User: The target is a ribosomal protein eL8/eL30/eS12/Gadd45 domain-containing protein.

Target sequence: MRSGKVALGLKQTVKNLRANKAKMIIIASNTPALTKSEIEYYSMLAKTPVHHFAGSNNDLGTACGKYFRVSVLAVLDAGDSDILRSTAE

Starting antibody Fv, numbered sequentially along each chain: VH: EVQLVQSGAEVKKPGSSVKVSCKASGYSFRYSIFSWVRQAPGQGLEWMGEIFLILDLLYYAQKFQGRVTITADESTSTAYMELSSLRSEDTAVYYCAREPLALGVPFAYWGQGTLVTVSS VL: NFMLTQPHSVSESPGKTVTISCTRSSGDIGSTEVQWYQQRPGSAPTTVIYRNNKRPSGVPDRFSGSIDSSSNSASLTISGLKTEDEADYYCQSYDSSLKSFVFGGGTKLTVL

The two are predicted to dock like this:
């Protein structure tokens, strides 16, 4: 886990949506339609915004600092400081 | 009210640099993507790059790689684009555009544009 | 990497329907999402279609978007044309190999 609070993958994203812990969902452009529908359903129930990331699951994985692909993630707590490392300074 | 207010027009000499500012209001600043798009006189739109603030992600168009720097200052809610080694071909209107993540509409808001003229 | 090709200009009479095409040169048009922008002279662009076929709030329902895998293209359709629709229109998509957005060359719509 990076210094921010994110949950990676479908299972963790759905878990956190159902627990009403997700502030926002980010979903990669090449995510299968069935997966997108499931996420949109839980996001609608939780009233959680969904951002459709323009890049692929490879791009999203890289953006999260991972060596693996990430199709969906939940932002749990961005905080006031640098939860997802705004620090490329 | 959501607004993107850009800095004023600039006249530059070849070889110099320009830095255009884009002050944003409305929505959370850090929950946004800021993009820079330019348009030469009589020409189409050309994407230059973007900053995806919450993911700390910077992308640059290959054409501008090495000459463009995109930054943001959360404390002033201002995004910046700096283009160096200016040439006459860089004469264009430079737009900032914003996607507030909560809205989910790419390039939903556009600044008024900043004319940068590069002449000897 | 790919290009998005649009006709240079199209024209049609008020009240009629026009369709503006956006053809992708390589790779599948359906692999990424297509946006459409309207730009009136002297103004910044505005988004009229996003994610292939969705309208932002405030955009009239006479604007619609579609994609067609067989021709590898996207289309913007404007029905009930009004003189205020006279503008330049740009399609846009994302190139994953370049991690970049790509704009089409633009189409000048004239309403006669």

All structures and effects on binding here are computed, not measured.

VH L55 rests against target I26 and F53. Does VH L55R make this a weaker binder?

Reply: Yes, it is predicted to be far weaker, so the starting design remains the incumbent. No reliable pose emerges, but a charged side chain probably suits this nonpolar patch poorly.

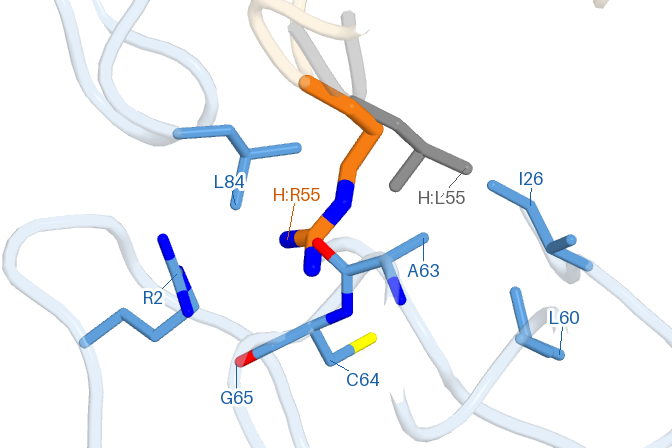
VH L55R is overlaid on the earlier pose near target I26, L60, A63 and C64, with the old side chain gray, the new one orange and target residues blue. The close-ups each come from a single predicted structure, whose polar contacts are dashed; the discussion ignores those that don't recur across predictions.

User: VH L57 touches target F53 and A63. Is VH L57S worse at binding than the incumbent?

Reply: No, it is predicted to be better and is carried forward. Serine keeps only the A63 contact, and the pose shifts: VH Y31 reaches target V75 and VH F52 reaches target I26, while VH L55 leaves target F53. VH R30 loses a hydrogen bond to the target G79 backbone and nears target K5. The smaller residue may let the aromatic rings settle closer.

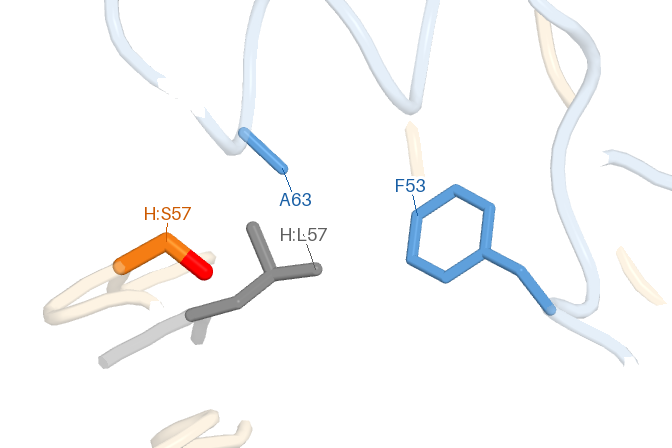
VH L57S is shown with target F53 and A63.

User: VH L55 now only grazes target M1, I26, L60, A63 and C64. Before I order VH L55I, does it hurt binding?

Reply: Yes, predicted binding suffers greatly. The candidate cannot be placed with confidence. Isoleucine is just as hydrophobic, so its branching near the backbone may be the problem.

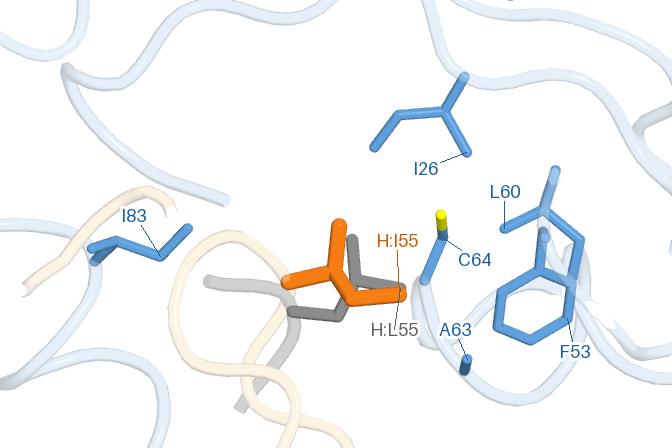
VH L55I is shown with target I26, F53, L60, A63 and C64.

User: VH D56 forms a salt bridge with target R2. Does VH D56E compromise recognition?

Reply: No, modelled recognition is about the same, and the incumbent stays. Glutamate keeps the bridge, which apparently tolerates the extra length.

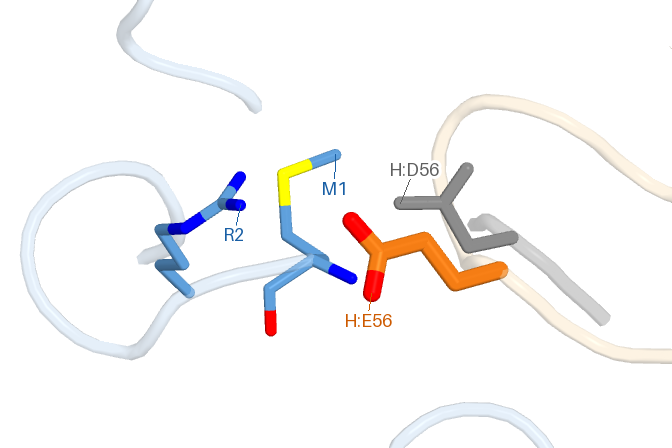
VH D56E is shown with target M1 and R2.

User: VH S57 sits against target A63. Would VH S57G give me a better binder?

Reply: No, a worse one is predicted, with no dependable pose. Glycine removes the side chain that meets A63 and may loosen the loop.

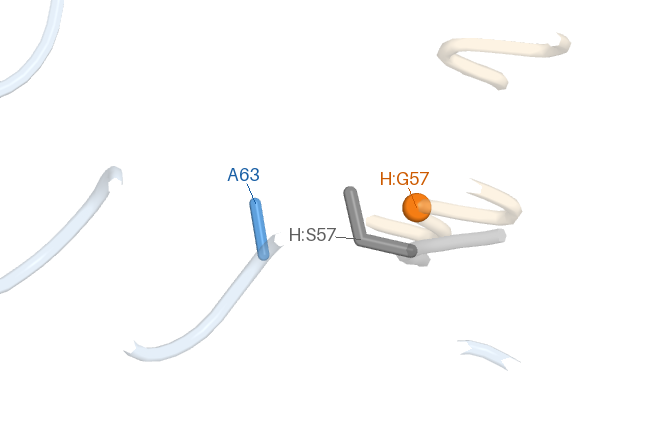
VH S57G is shown with target A63.

User: Does VH L55M, replacing the leucine that brushes target I26 and its surroundings, weaken the binder?

Reply: Yes, binding is expected to be much weaker, and the pose is uncertain. Methionine is nonpolar but longer and more flexible, which again suggests that leucine's shape matters.

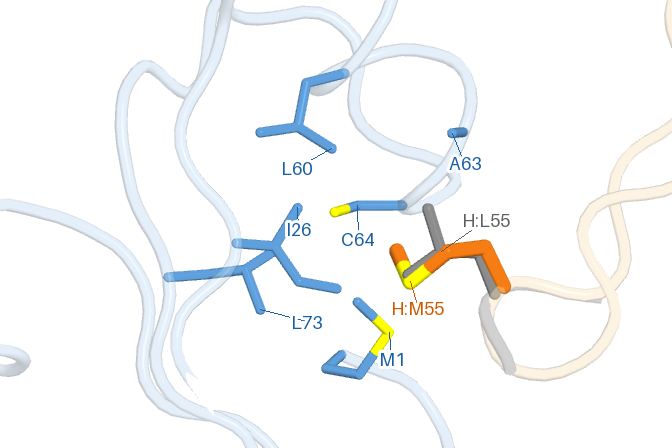
VH L55M is shown with target M1, I26, L60, A63, C64 and L73.

User: VL R51 lies against target H52. Does VL R51L bind worse than the incumbent?

Reply: Yes, far worse by prediction. There is no trustworthy pose to interpret, though leucine may lack the reach or polar tip this site needs.

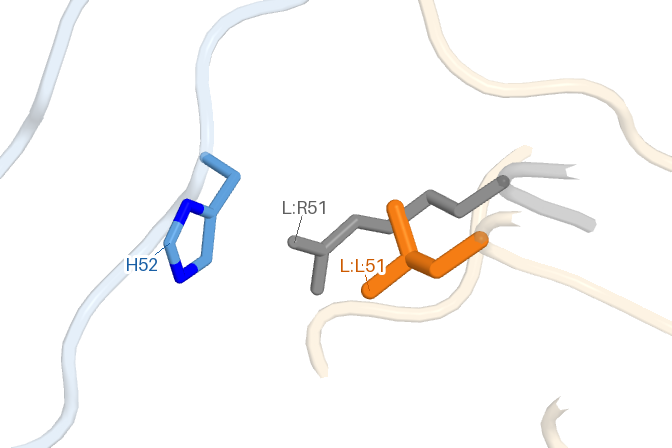
VL R51L is shown with target H52.

User: VH S57M replaces the serine touching target A63. Before it goes on my order sheet, does it hurt?

Reply: Yes, computed binding suffers. Methionine touches target F53 and A63, as the original leucine did. VL S96 loses a hydrogen bond to target D59, although VH R30 moves clear of target K5. Bulk here may hold the antibody in a less favorable position.

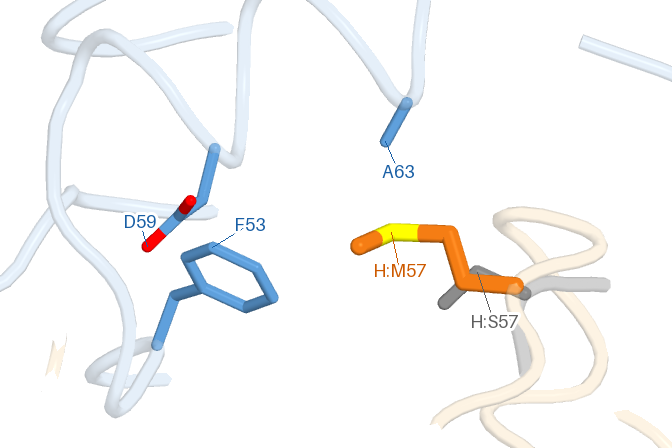
VH S57M is shown with target F53, D59 and A63.

User: VH R30 sits near two other positive charges, target R2 and K5. Does VH R30D compromise recognition?

Reply: No, predicted recognition is essentially unaffected, so arginine stays. Aspartate forms a salt bridge with R2, and the contacts do not explain why that brings no gain.

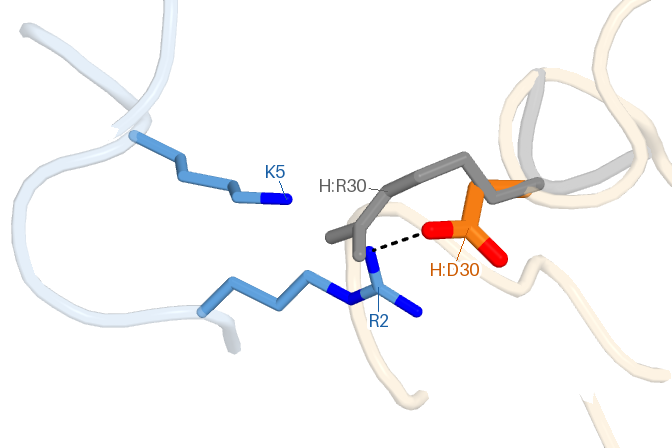
VH R30D is shown with target R2 and K5.

User: Would VH R30Y, removing that same charge beside target R2 and K5, give me a better binder?

Reply: No, the prediction is an equivalent binder, and the incumbent stands. Tyrosine hydrogen-bonds to R2. With positive, negative and aromatic residues faring alike, this position seems to contribute little.

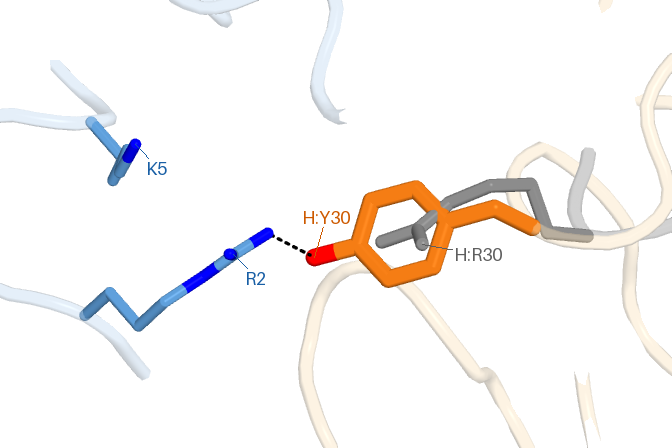
VH R30Y is shown with target R2 and K5.

User: VH Y59 hydrogen-bonds to the backbone of target A63. Does VH Y59W make binding weaker?

Reply: It is predicted to be stronger, in fact, and joins VH L57S in the incumbent. Tryptophan trades the hydrogen bond for packing against A63. VL Y94 gains a hydrogen bond to target D59, and VH R30 is no longer close to target K5. The broader ring may fit this target helix better.

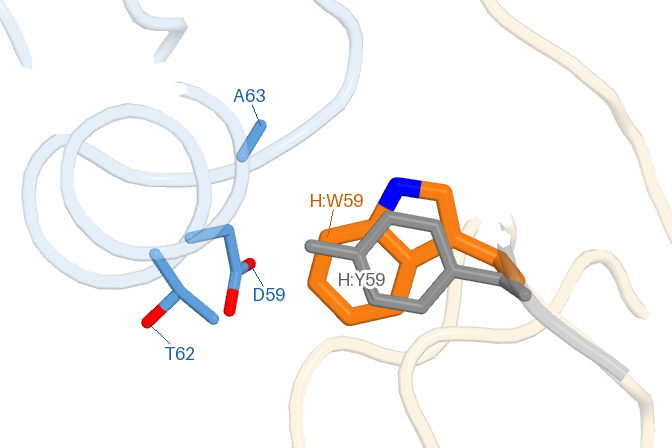
VH Y59W is shown with target D59, T62 and A63.

User: VL R51 still leans on target H52. Is VL R51D worse than the incumbent?

Reply: Yes, modelled binding is far worse, with no convincing pose. Like leucine, aspartate is shorter and lacks the positive charge, and either loss could be responsible.

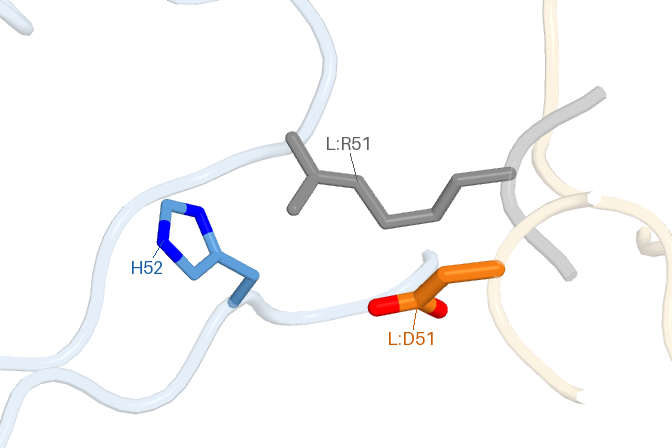
VL R51D is shown with target H52.

User: VH F52 nestles against target I26, H51 and F53. Before I order VH F52L, does it hurt binding?

Reply: Yes, binding is expected to suffer. Leucine retains only F53, and a new hydrogen bond from VH S57 to the target A63 backbone does not compensate. The ring probably provides the breadth to span all three residues.

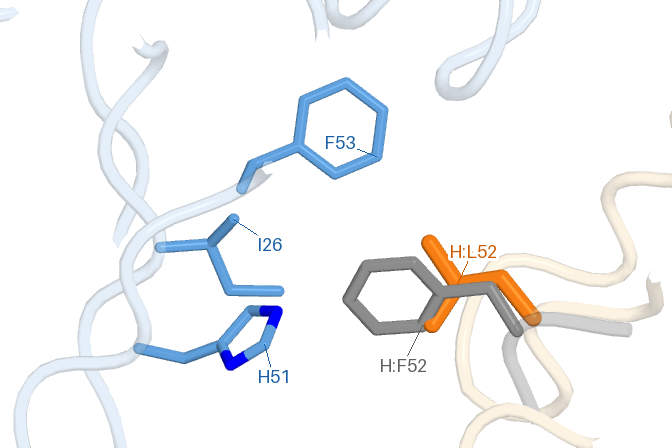
VH F52L is shown with target I26, H51 and F53.

User: VL Y94 covers target A54 and G55 and hydrogen-bonds to target D59. Does VL Y94L compromise recognition?

Reply: Yes, predicted recognition is compromised. Only the A54 contact survives, and VH F52 loses target H51, though VL K99 gains target T62. Tyrosine likely works by pairing a flat surface for the target loop with a hydroxyl for D59.

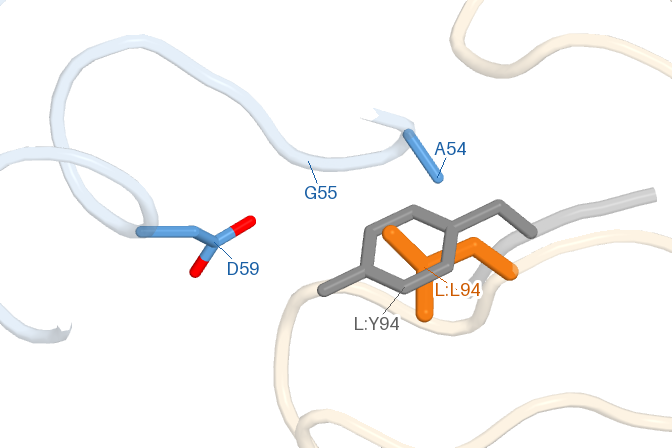
VL Y94L is shown with target A54, G55 and D59.

User: VH L55 lightly touches target M1, R2, I26, L60, A63, C64 and L73. Would VH L55D give me a better binder?

Reply: No, a far worse one is predicted, without a reliable pose. Despite the nearby R2, a carboxylate is probably costly in these mostly nonpolar surroundings.

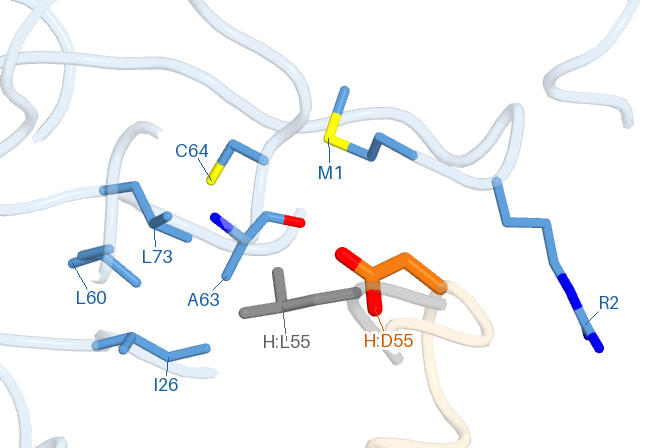
VH L55D is overlaid on the earlier pose near target R2, I26, L60, A63 and C64.

User: Does VL R51K, replacing the arginine against target H52, make this a weaker binder?

Reply: No, computed binding is stronger, and this candidate becomes the incumbent. Lysine only skims H52, while VL K99 gains contact with target T62. A slimmer side chain that stays long and positive may let VL settle better, though the contacts leave the reason open.

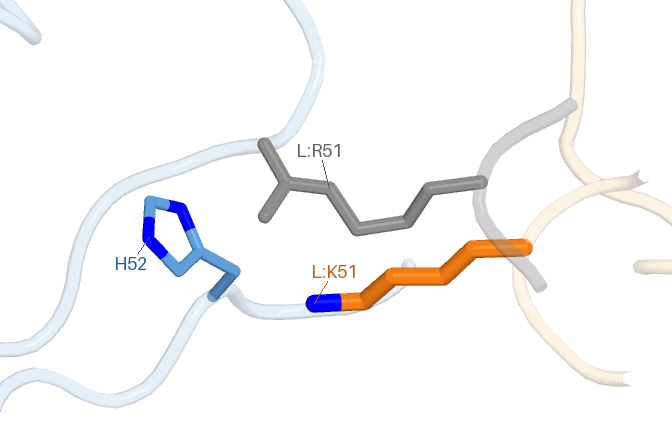
VL R51K is shown with target H52.

User: Which design is best overall?

Reply: The one with VH L57S/Y59W and VL R51K. It is predicted to bind far better than the start, with moderate confidence in its modelled interface.

Its sequence is: VH: EVQLVQSGAEVKKPGSSVKVSCKASGYSFRYSIFSWVRQAPGQGLEWMGEIFLILDSLWYAQKFQGRVTITADESTSTAYMELSSLRSEDTAVYYCAREPLALGVPFAYWGQGTLVTVSS VL: NFMLTQPHSVSESPGKTVTISCTRSSGDIGSTEVQWYQQRPGSAPTTVIYKNNKRPSGVPDRFSGSIDSSSNSASLTISGLKTEDEADYYCQSYDSSLKSFVFGGGTKLTVL

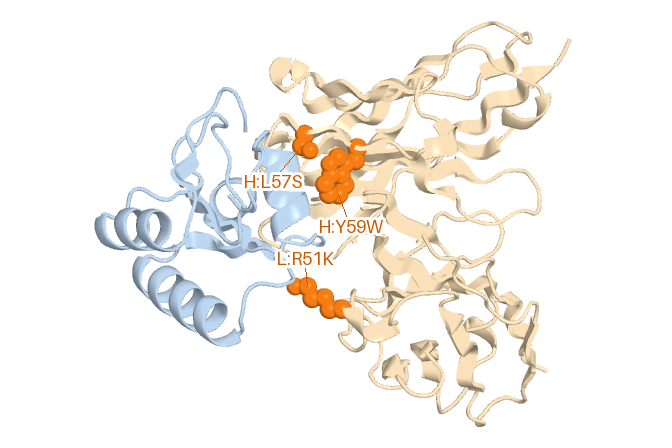
The whole final complex shows the target in pale blue and the binder in pale orange, with the side chains of VH L57S/Y59W and VL R51K as orange spheres.

User: What does this target want from a binder?

Reply: The predictions favor a closely fitted nonpolar core, with aromatic VH F52 across target I26, H51 and F53, and leucine specifically at VH 55. Beside it they favor small VH S57 against target A63 and broad VH W59, which in the final model rests on target F53 and D59. VH Y31 and L101 both cover target M24, though no substitution tests them.

In VL, they favor Y94, which joins VL S96 and K99 in polar contacts with target D59, and a long positive residue at position 51, preferably lysine. VH 30 is tolerant, and VH 56 accepts either acidic residue.

They disfavor charge or altered shape at VH 55, glycine or bulky nonpolar residues at VH 57, leucine or aspartate at VL 51, and leucine in place of the rings at VH 52 and VL 94.